Researcher: A tryptophan on a target helix stands out at this site on glucosamine 6-phosphate N-acetyltransferase from Astigmata mites.

The target sequence is: MIVVINIYDEKILDEAYKIDSKVSIKDNFRIRPLAQNDYEYGFLTVLSQLTEVGDVSRERFDEIFDKMKTNGCYYVTVIEDLETNQIAGSATLFTEYKFIHGGGLRARIEDVVVDNKYRGQNLGVALVQTLKSLSKVLNCYKLTLDCNDRMISWYQKYFAFQIEEGRSNFLTIRF

The starting minibinder, 79 residues long, is: GEAEVAYAKDLLDQILAAANAGDDAERDRLLQILFDAFDEAEKGFTDDHIDRVYEYMLKIGEQNEDVAHKLFDFPVNKQ

Predicted structure:
């Protein structure tokens, strides 16, 4: 009787799986879009293991969820543990419309996190591979990410990312 | 410090050996021990200690892709 509201249409994940084989994970894990009720299943607790989350009320979560869903460019994707109903991991594919490249679509992976209790079960690799496949389904002309230097070899070796050495840099101002 | 780096490398050797022997239960047990031990020890690590452990993880993963996929979860929260 409860209506589940997903941040994006789950059907696009079915198309992503047709393109590439899934990374092997246990059957009790389900990769799916973030749902609005995931506030109650530990989503923010998992994100806090990546970076500072702070005090995000249900009302603020709902506001952000609705903004992202309306925008349509935020493919916030989670792994649910079906045995506990808890969120075990998350990653986001963010897409950007461009006027360049013939009006192309660019993608970026952000906020890859696996709950400390769920590490060692291929969940991080499964999230990244799923979002890489999704970027292909969406016809993105480029997929990018930024990471700690220690992670570069992992993304290069297992996902085919490349450093664009001498061509581009990410620069930051903190306020 | 140095003792914890050596312990992590020894655990990684045992994880590889268990994986290559097809002993999934022992592999997973040792992976959990590694994750817990490094989380506790990292607070006292220098960047050099961290770099050496990550480099060893990559070396181990090159020898067994299934182990590499499992080890990916270790550094991913720190990217």
């Amino acid at each position: 009787m409860i209506v589940v509201i997903n941040i994006y249409d789950e059907k696009i994940l079915d198309e992503a799986y047709k393109i590439d084989s899934k990374v092997s994970i246990k059957d009790n894990f389900r990769i799916r879009p973030l749902a609005q009720n995931d506030y109650e299943y530990g989503f923010l607790t998992v994100l806090s293991q990546l970076t500072e989350v702070g005090d995000v009320s249900r009302e603020r979560f709902d506001e952000i969820f609705d903004k992202m869903k309306t925008n349509g460019c935020y493919y916030v994707t989670v792994i649910e543990d079906l045995e506990t109903n808890q969120i075990a991991g998350s990653a986001t594919l963010f897409t950007e419309y461009k006027f360049i490249h013939g009006g192309g679509l660019r993608a970026r992976i952000e906020d890859v996190v696996v709950d400390n209790k769920y590490r060692g079960q291929n969940l991080g690799v499964a999230l990244v591979q799923t979002l890489k496949s999704l970027s292909k389904v969406l016809n993105c002309y480029k997929l990018t990410l930024d990471c700690n230097d220690r992670m570069i070899s992992w993304y290069q070796k297992y996902f085919a990312f490349q450093i664009e050495e001498g061509r581009s840099n990410f620069l930051t101002i903190r306020f | 410090g140095e003792a914890e780096v050596a312990y992590a490398k020894d655990l990684l050797d045992q994880i590889l050996a268990a994986a290559n022997a097809g002993d999934d239960a022992e592999r997973d047990r040792l992976l959990q021990i590694l994750f817990d031990a490094f989380d506790e020890a990292e607070k006292g690590f220098t960047d050099d200690h961290i770099d050496r452990v990550y480099e060893y993880m990559l070396k181990i993963g090159e020898q067994n892709e299934d182990v590499a996929h499992k080890l990916f979860d270790f550094p991913v929260n720190k990217q």

How do the two meet?

Modeller: Every structure and outcome here is predicted, with no binding measurements behind it. That tryptophan, Trp154, touches Met57 and Leu58 of binder helix 3, and Leu71 and Phe72 of helix 4. Helix 3 also meets target Arg150, while helix 4 reaches the target loop around Gly120. Each variant is compared with the parent, the best design so far.

Researcher: What does editing the binder's Asn77 to Val do?

Modeller: The variant is less likely to bind, by the model. In helix 4, Asn77 rests against target Val113 and hydrogen-bonds to Asn116 and the Val114 backbone. Valine's side chain cannot form such bonds and finds no lasting partner. Nearby binder residues Pro75, Val76 and Gln79 also lose contacts.

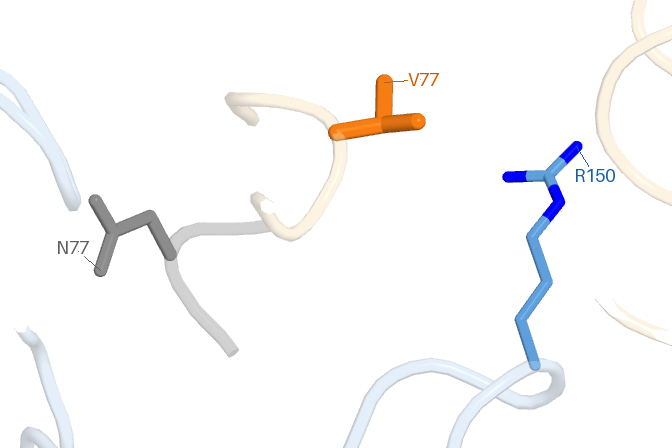
Asn77 to Val near target Arg150, with the old binder overlaid on the new pose, the old side chain gray, the new orange and the target blue. In every panel, a dashed line is a polar contact in that particular model; the text goes by what most predictions agree on, which may be fewer bonds.

Researcher: And Ile50 to Phe with Asp73 to Glu?

Modeller: The model rates this pair less likely to bind. In helix 3, Phe50 only grazes target Arg150, which isoleucine lay against. In helix 4, Glu73 keeps aspartate's hydrogen bonds to the target backbone at Gly120, Gln121 and Gly124 and adds Asn122 and Leu123, but binder Gln79 loses its bond to target Tyr155. Either edit could be responsible.

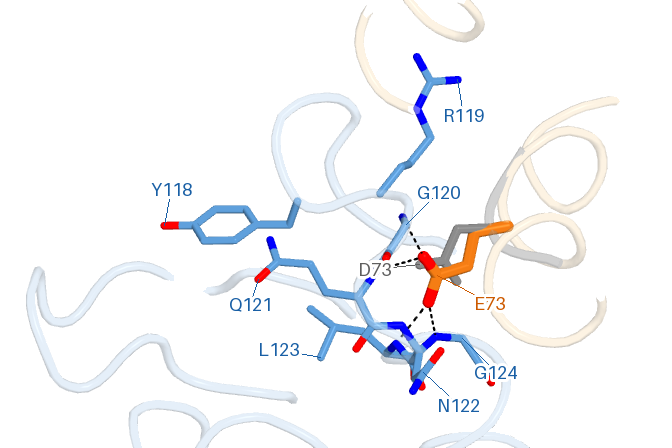
Asp73 to Glu beside target Tyr118 through Gly124.

Researcher: How about Lys70 to Tyr with Asn77 to Ser?

Modeller: Binding is predicted to be less likely. Both helix 4 edits give up a hydrogen bond, position 70 to target Asn122 and position 77 to Asn116. Binder Asp39 and Asp47 also lose their salt bridges to target Arg119 and Arg150. New contacts elsewhere apparently do not compensate.

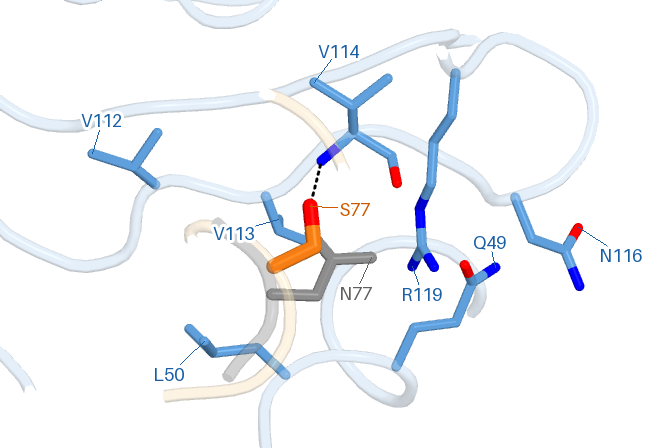
Asn77 to Ser with target Val113, Val114 and Asn116.

Researcher: What about Leu58 to Phe with His69 to Phe?

Modeller: This variant is more likely to bind, by the model, and becomes the parent. Phe58 keeps leucine's contacts with target Ser153 and Trp154 and reaches Lys157. Phe69, in helix 4, keeps histidine's contact with target Val125 and adds Tyr158. Binder Asn77 loses its bond to target Asn116. The nonpolar rings plausibly cover this surface better, though neither edit can be credited alone.

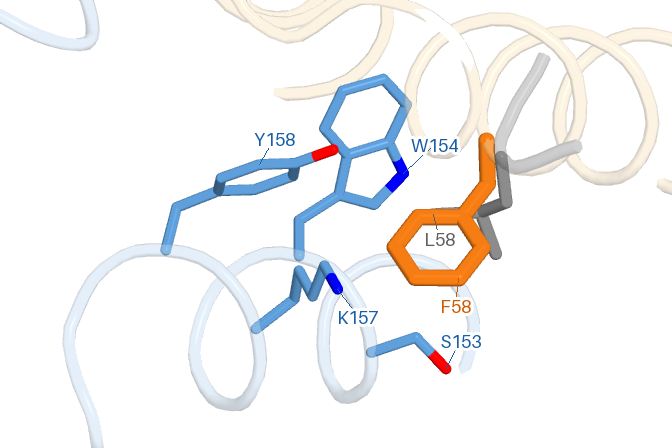
Leu58 to Phe with target Ser153, Trp154, Lys157 and Tyr158.

Researcher: What happens with Asp51 to Gln?

Modeller: It is about as likely to bind in the model, so the parent stays. Neutral glutamine gives up a salt bridge from helix 3 to target Arg150 and hardly reaches that residue. The bridge seems dispensable, perhaps because binder Asp47 pairs with the same arginine.

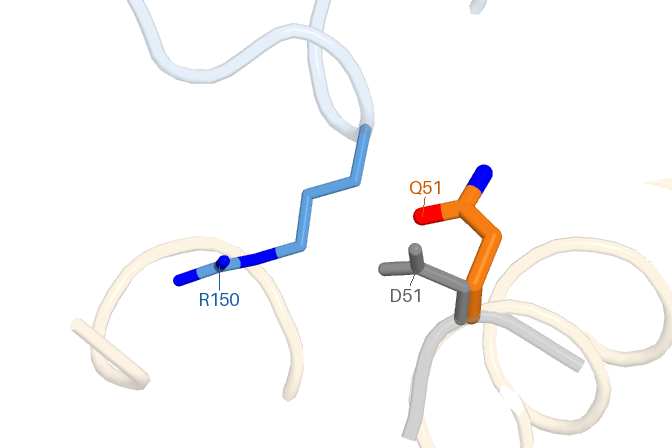
Asp51 to Gln beside target Arg150.

Researcher: And Asp73 to Phe?

Modeller: The model makes it far less likely to bind and cannot place the binder reliably. Aspartate sits where a target loop enters a helix, a place where backbone NH groups typically welcome a negative charge. A phenyl ring cannot replace those hydrogen bonds, which probably explains the drop.

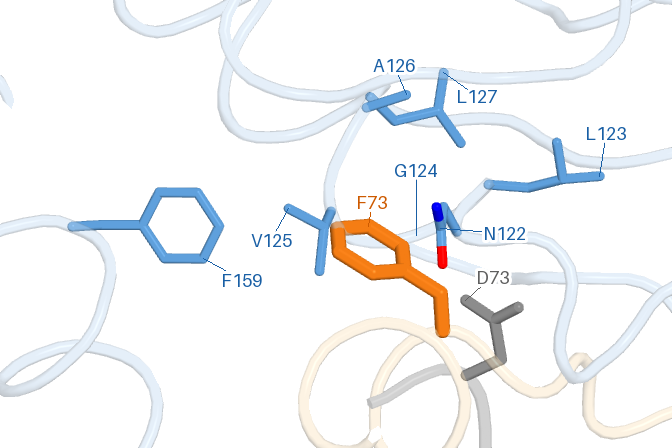
Asp73 to Phe, overlaid on the parent's pose, with target Asn122 through Leu127.

Researcher: How does Met57 to Trp with Ala68 to Asp fare?

Modeller: It is far less likely to bind, by the model. In the parent, Met57 touches target Trp154, and Ala68 in helix 4 touches Tyr158. The variant has no dependable placement, so crowding at 57 and a charge against a ring at 68 are only possible causes.

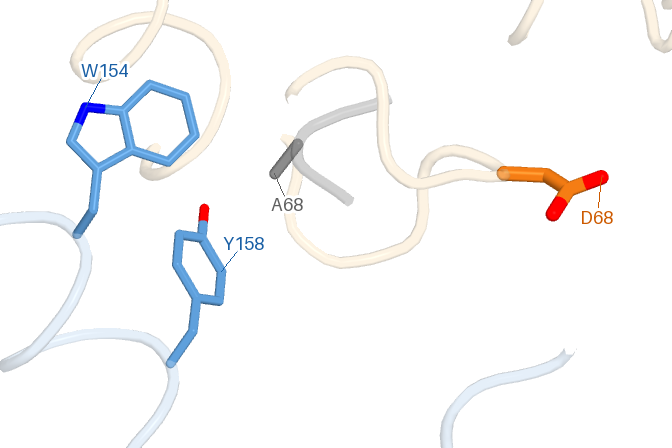
Ala68 to Asp, overlaid on the parent's pose, with target Trp154 and Tyr158.

Researcher: What does Ile50 to Asn do?

Modeller: The predicted chance of binding is essentially unchanged, and the edit is not kept. Asparagine lets go of target Arg150, suggesting that isoleucine's packing there matters little. Elsewhere, binder Lys70 gains a backbone hydrogen bond with target Asn122, and Met57 leaves target Trp154.

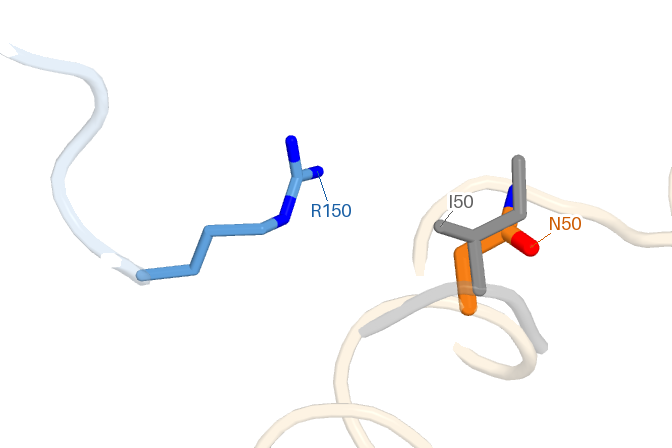
Ile50 to Asn near target Arg150.

Researcher: And Phe69 to Ala?

Modeller: Binding becomes far less likely in the model, which settles on no trustworthy arrangement. A methyl group presumably cannot span target Val125 and Tyr158 as the ring does.

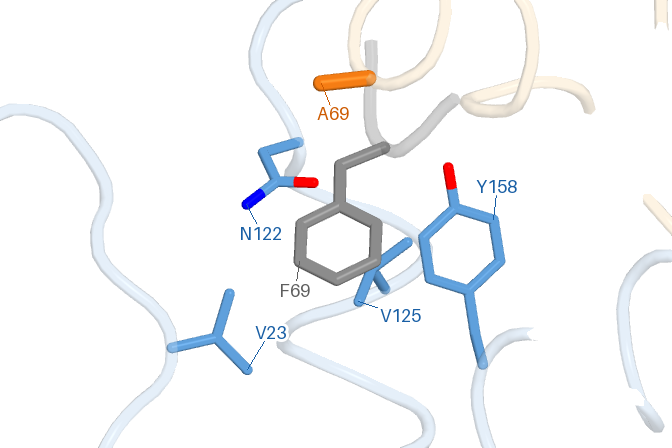
Phe69 to Ala with target Asn122, Val125 and Tyr158.

Researcher: What about Asp73 to Ile?

Modeller: By the model, it is far less likely to bind, and its position is uncertain. Isoleucine is nearer aspartate's size than phenylalanine is, so the missing hydrogen bonds to the target backbone look like the shared problem.

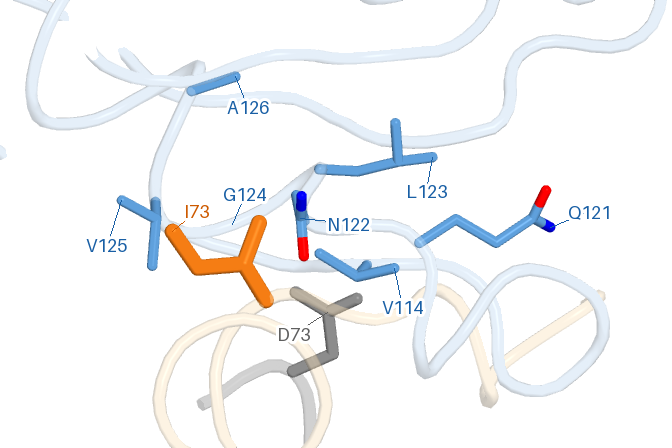
Asp73 to Ile, overlaid on the parent's pose, with target Val114 and Gln121 through Ala126.

Researcher: How does Phe69 to Val fare?

Modeller: The prediction is that it is far less likely to bind, with no reliable docking. Being nonpolar is apparently not enough beside target Val125 and Tyr158. Valine lacks the reach and flat face of both phenylalanine and the original histidine.

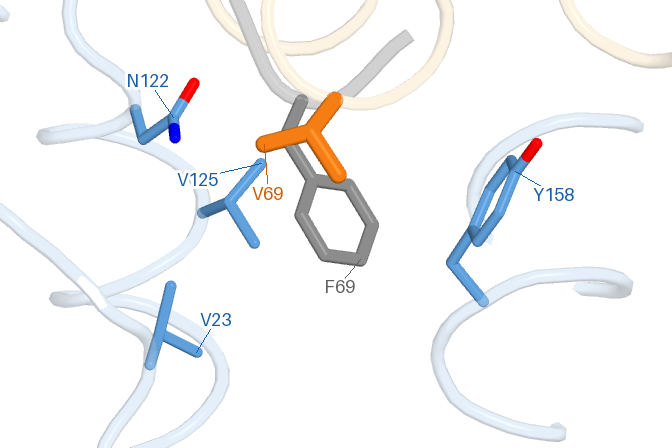
Phe69 to Val with target Asn122, Val125 and Tyr158.

Researcher: And Leu71 to Lys?

Modeller: That leaves the design far less likely to bind, by the model. Leucine lies against target Trp154, and burying a charged lysine there is probably costly. The new complex is too uncertain to confirm this.

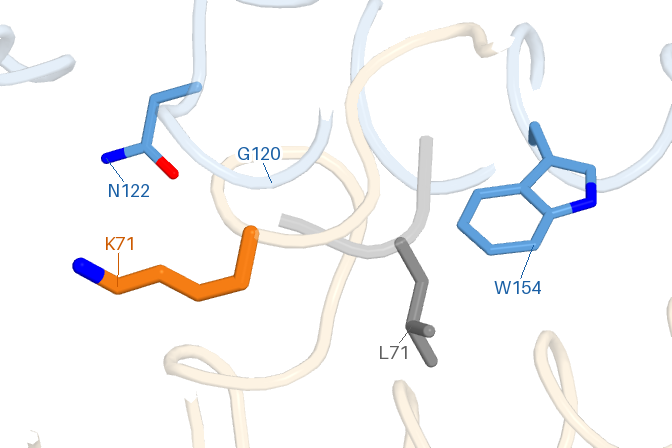
Leu71 to Lys, overlaid on the parent's pose, with target Gly120, Asn122 and Trp154.

Researcher: What happens with Ile50 to Met and Phe69 to Asp together?

Modeller: The model finds binding far less likely and offers no credible placement. Swapping the ring beside target Val125 and Tyr158 for a charge is a plausible cause, given the other edits at 69, but the effect of methionine near target Arg150 is not separated out.

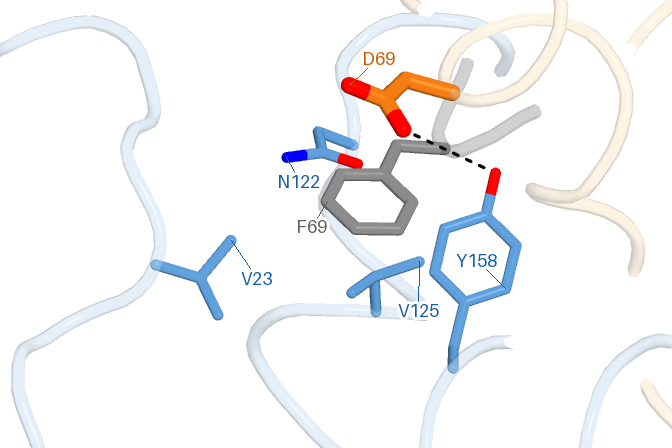
Phe69 to Asp with target Asn122, Val125 and Tyr158.

Researcher: And Asp73 to Trp?

Modeller: This variant is far less likely to bind in the model, with its placement unresolved. Tryptophan has no carboxylate to offer the target backbone and may also be too bulky for that turn.

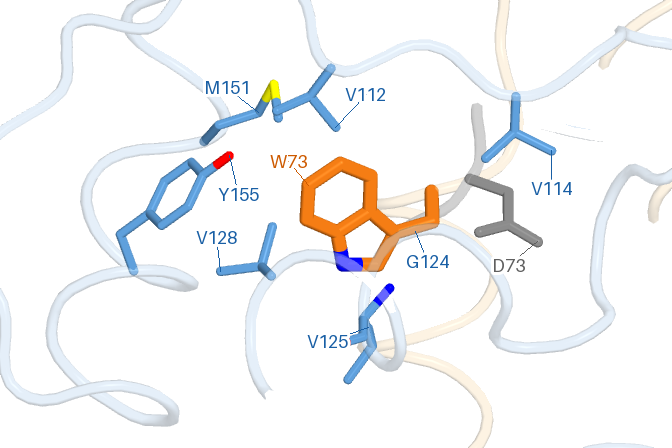
Asp73 to Trp with target Val114, Gly124, Val125 and Tyr155.

Researcher: What does Pro75 to Leu do?

Modeller: It makes the design more likely to bind, by the model, and is carried into the parent. Leucine touches target Met151 and Trp154, as proline does in the previous parent, so the partners alone do not explain the gain. It may fit them better or relax helix 4, since proline lacks a backbone NH. Contacts also shift elsewhere: binder Asp36 gains a salt bridge to target Arg119 and Phe69 reaches target Asn122, while Met57 leaves target Trp154.

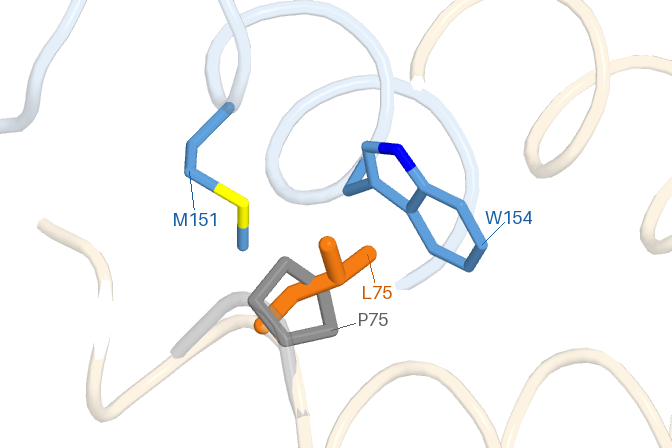
Pro75 to Leu with target Met151 and Trp154.

Researcher: How about Asp47 to Gln with Phe72 to Gly?

Modeller: The pair is predicted to be far less likely to bind. Phe72 fills a largely nonpolar target pocket whose lining includes Val125, Val128, Met151, Trp154, Tyr155 and Phe159, whereas glycine only brushes Trp154. Binder Leu71 and Leu75 lose that tryptophan too. In helix 3, Gln47 gives up a salt bridge and a backbone hydrogen bond to target Arg150. The emptied pocket seems the larger loss, but the edits are not tested apart.

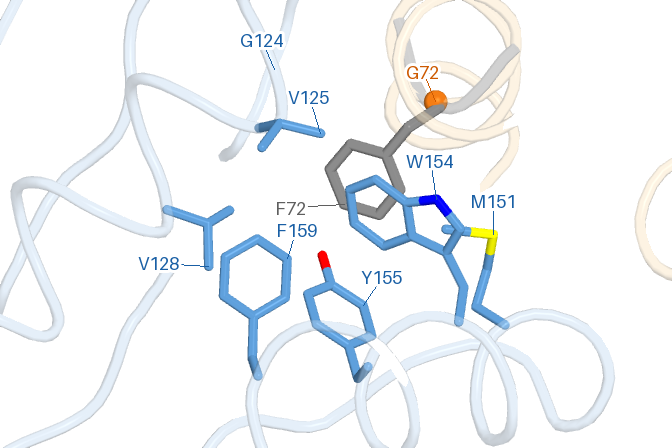
Phe72 to Gly with target Val125, Val128, Met151, Trp154, Tyr155 and Phe159.

Researcher: And Glu4 to Asp?

Modeller: Binding is about equally likely by the model, and the parent stands. In helix 1, neither acid makes lasting contact with the target.

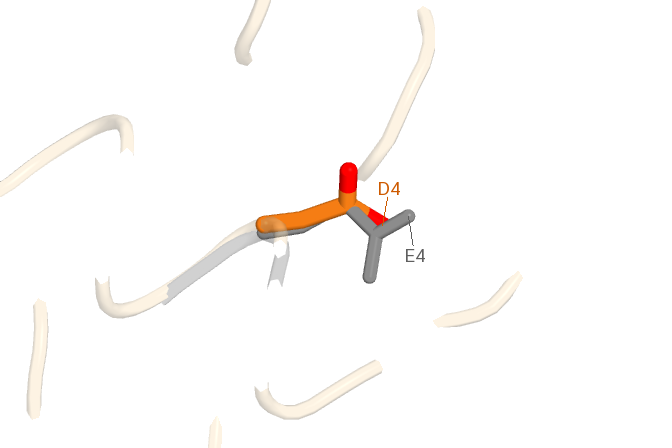
Glu4 to Asp, with no target residue close enough to draw.

Researcher: Which design comes out best overall?

Modeller: The one carrying Leu58 to Phe, His69 to Phe and Pro75 to Leu. By the model, it is far more likely to bind than the start, and its interface is confidently predicted.

Its sequence is: GEAEVAYAKDLLDQILAAANAGDDAERDRLLQILFDAFDEAEKGFTDDHIDRVYEYMFKIGEQNEDVAFKLFDFLVNKQ

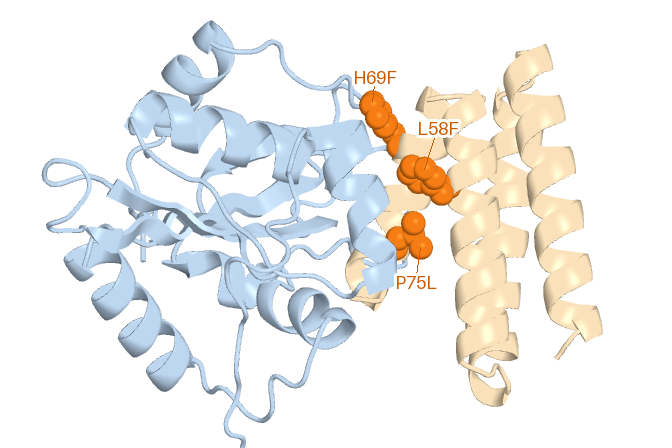
The final complex, with the target pale blue, the binder pale orange and side chains that differ from the start as orange spheres.

Researcher: So what does this target want from a binder?

Modeller: The predictions favor an interface carried by binder helix 4. Its polar anchor is Asp73, bonded to the target backbone from Gly120 to Gly124, with Asn77 adding hydrogen bonds at target Val114 and Asn116. Around these they favor Phe69 across target Val125 and Tyr158, leucines at 71 and 75 against target Trp154, and probably Phe72 in the pocket. In helix 3, Phe58 suits the surface beside that tryptophan, though its own contribution is unknown, while positions 50 and 51 each tolerate a neutral polar residue.

The predictions argue against hydrophobic side chains at 73 or valine at 77, small residues at 69, and lysine at 71. On the evidence of paired edits only, they also discourage aspartate at 68 or 69, tryptophan at 57, and removing the ring at 72.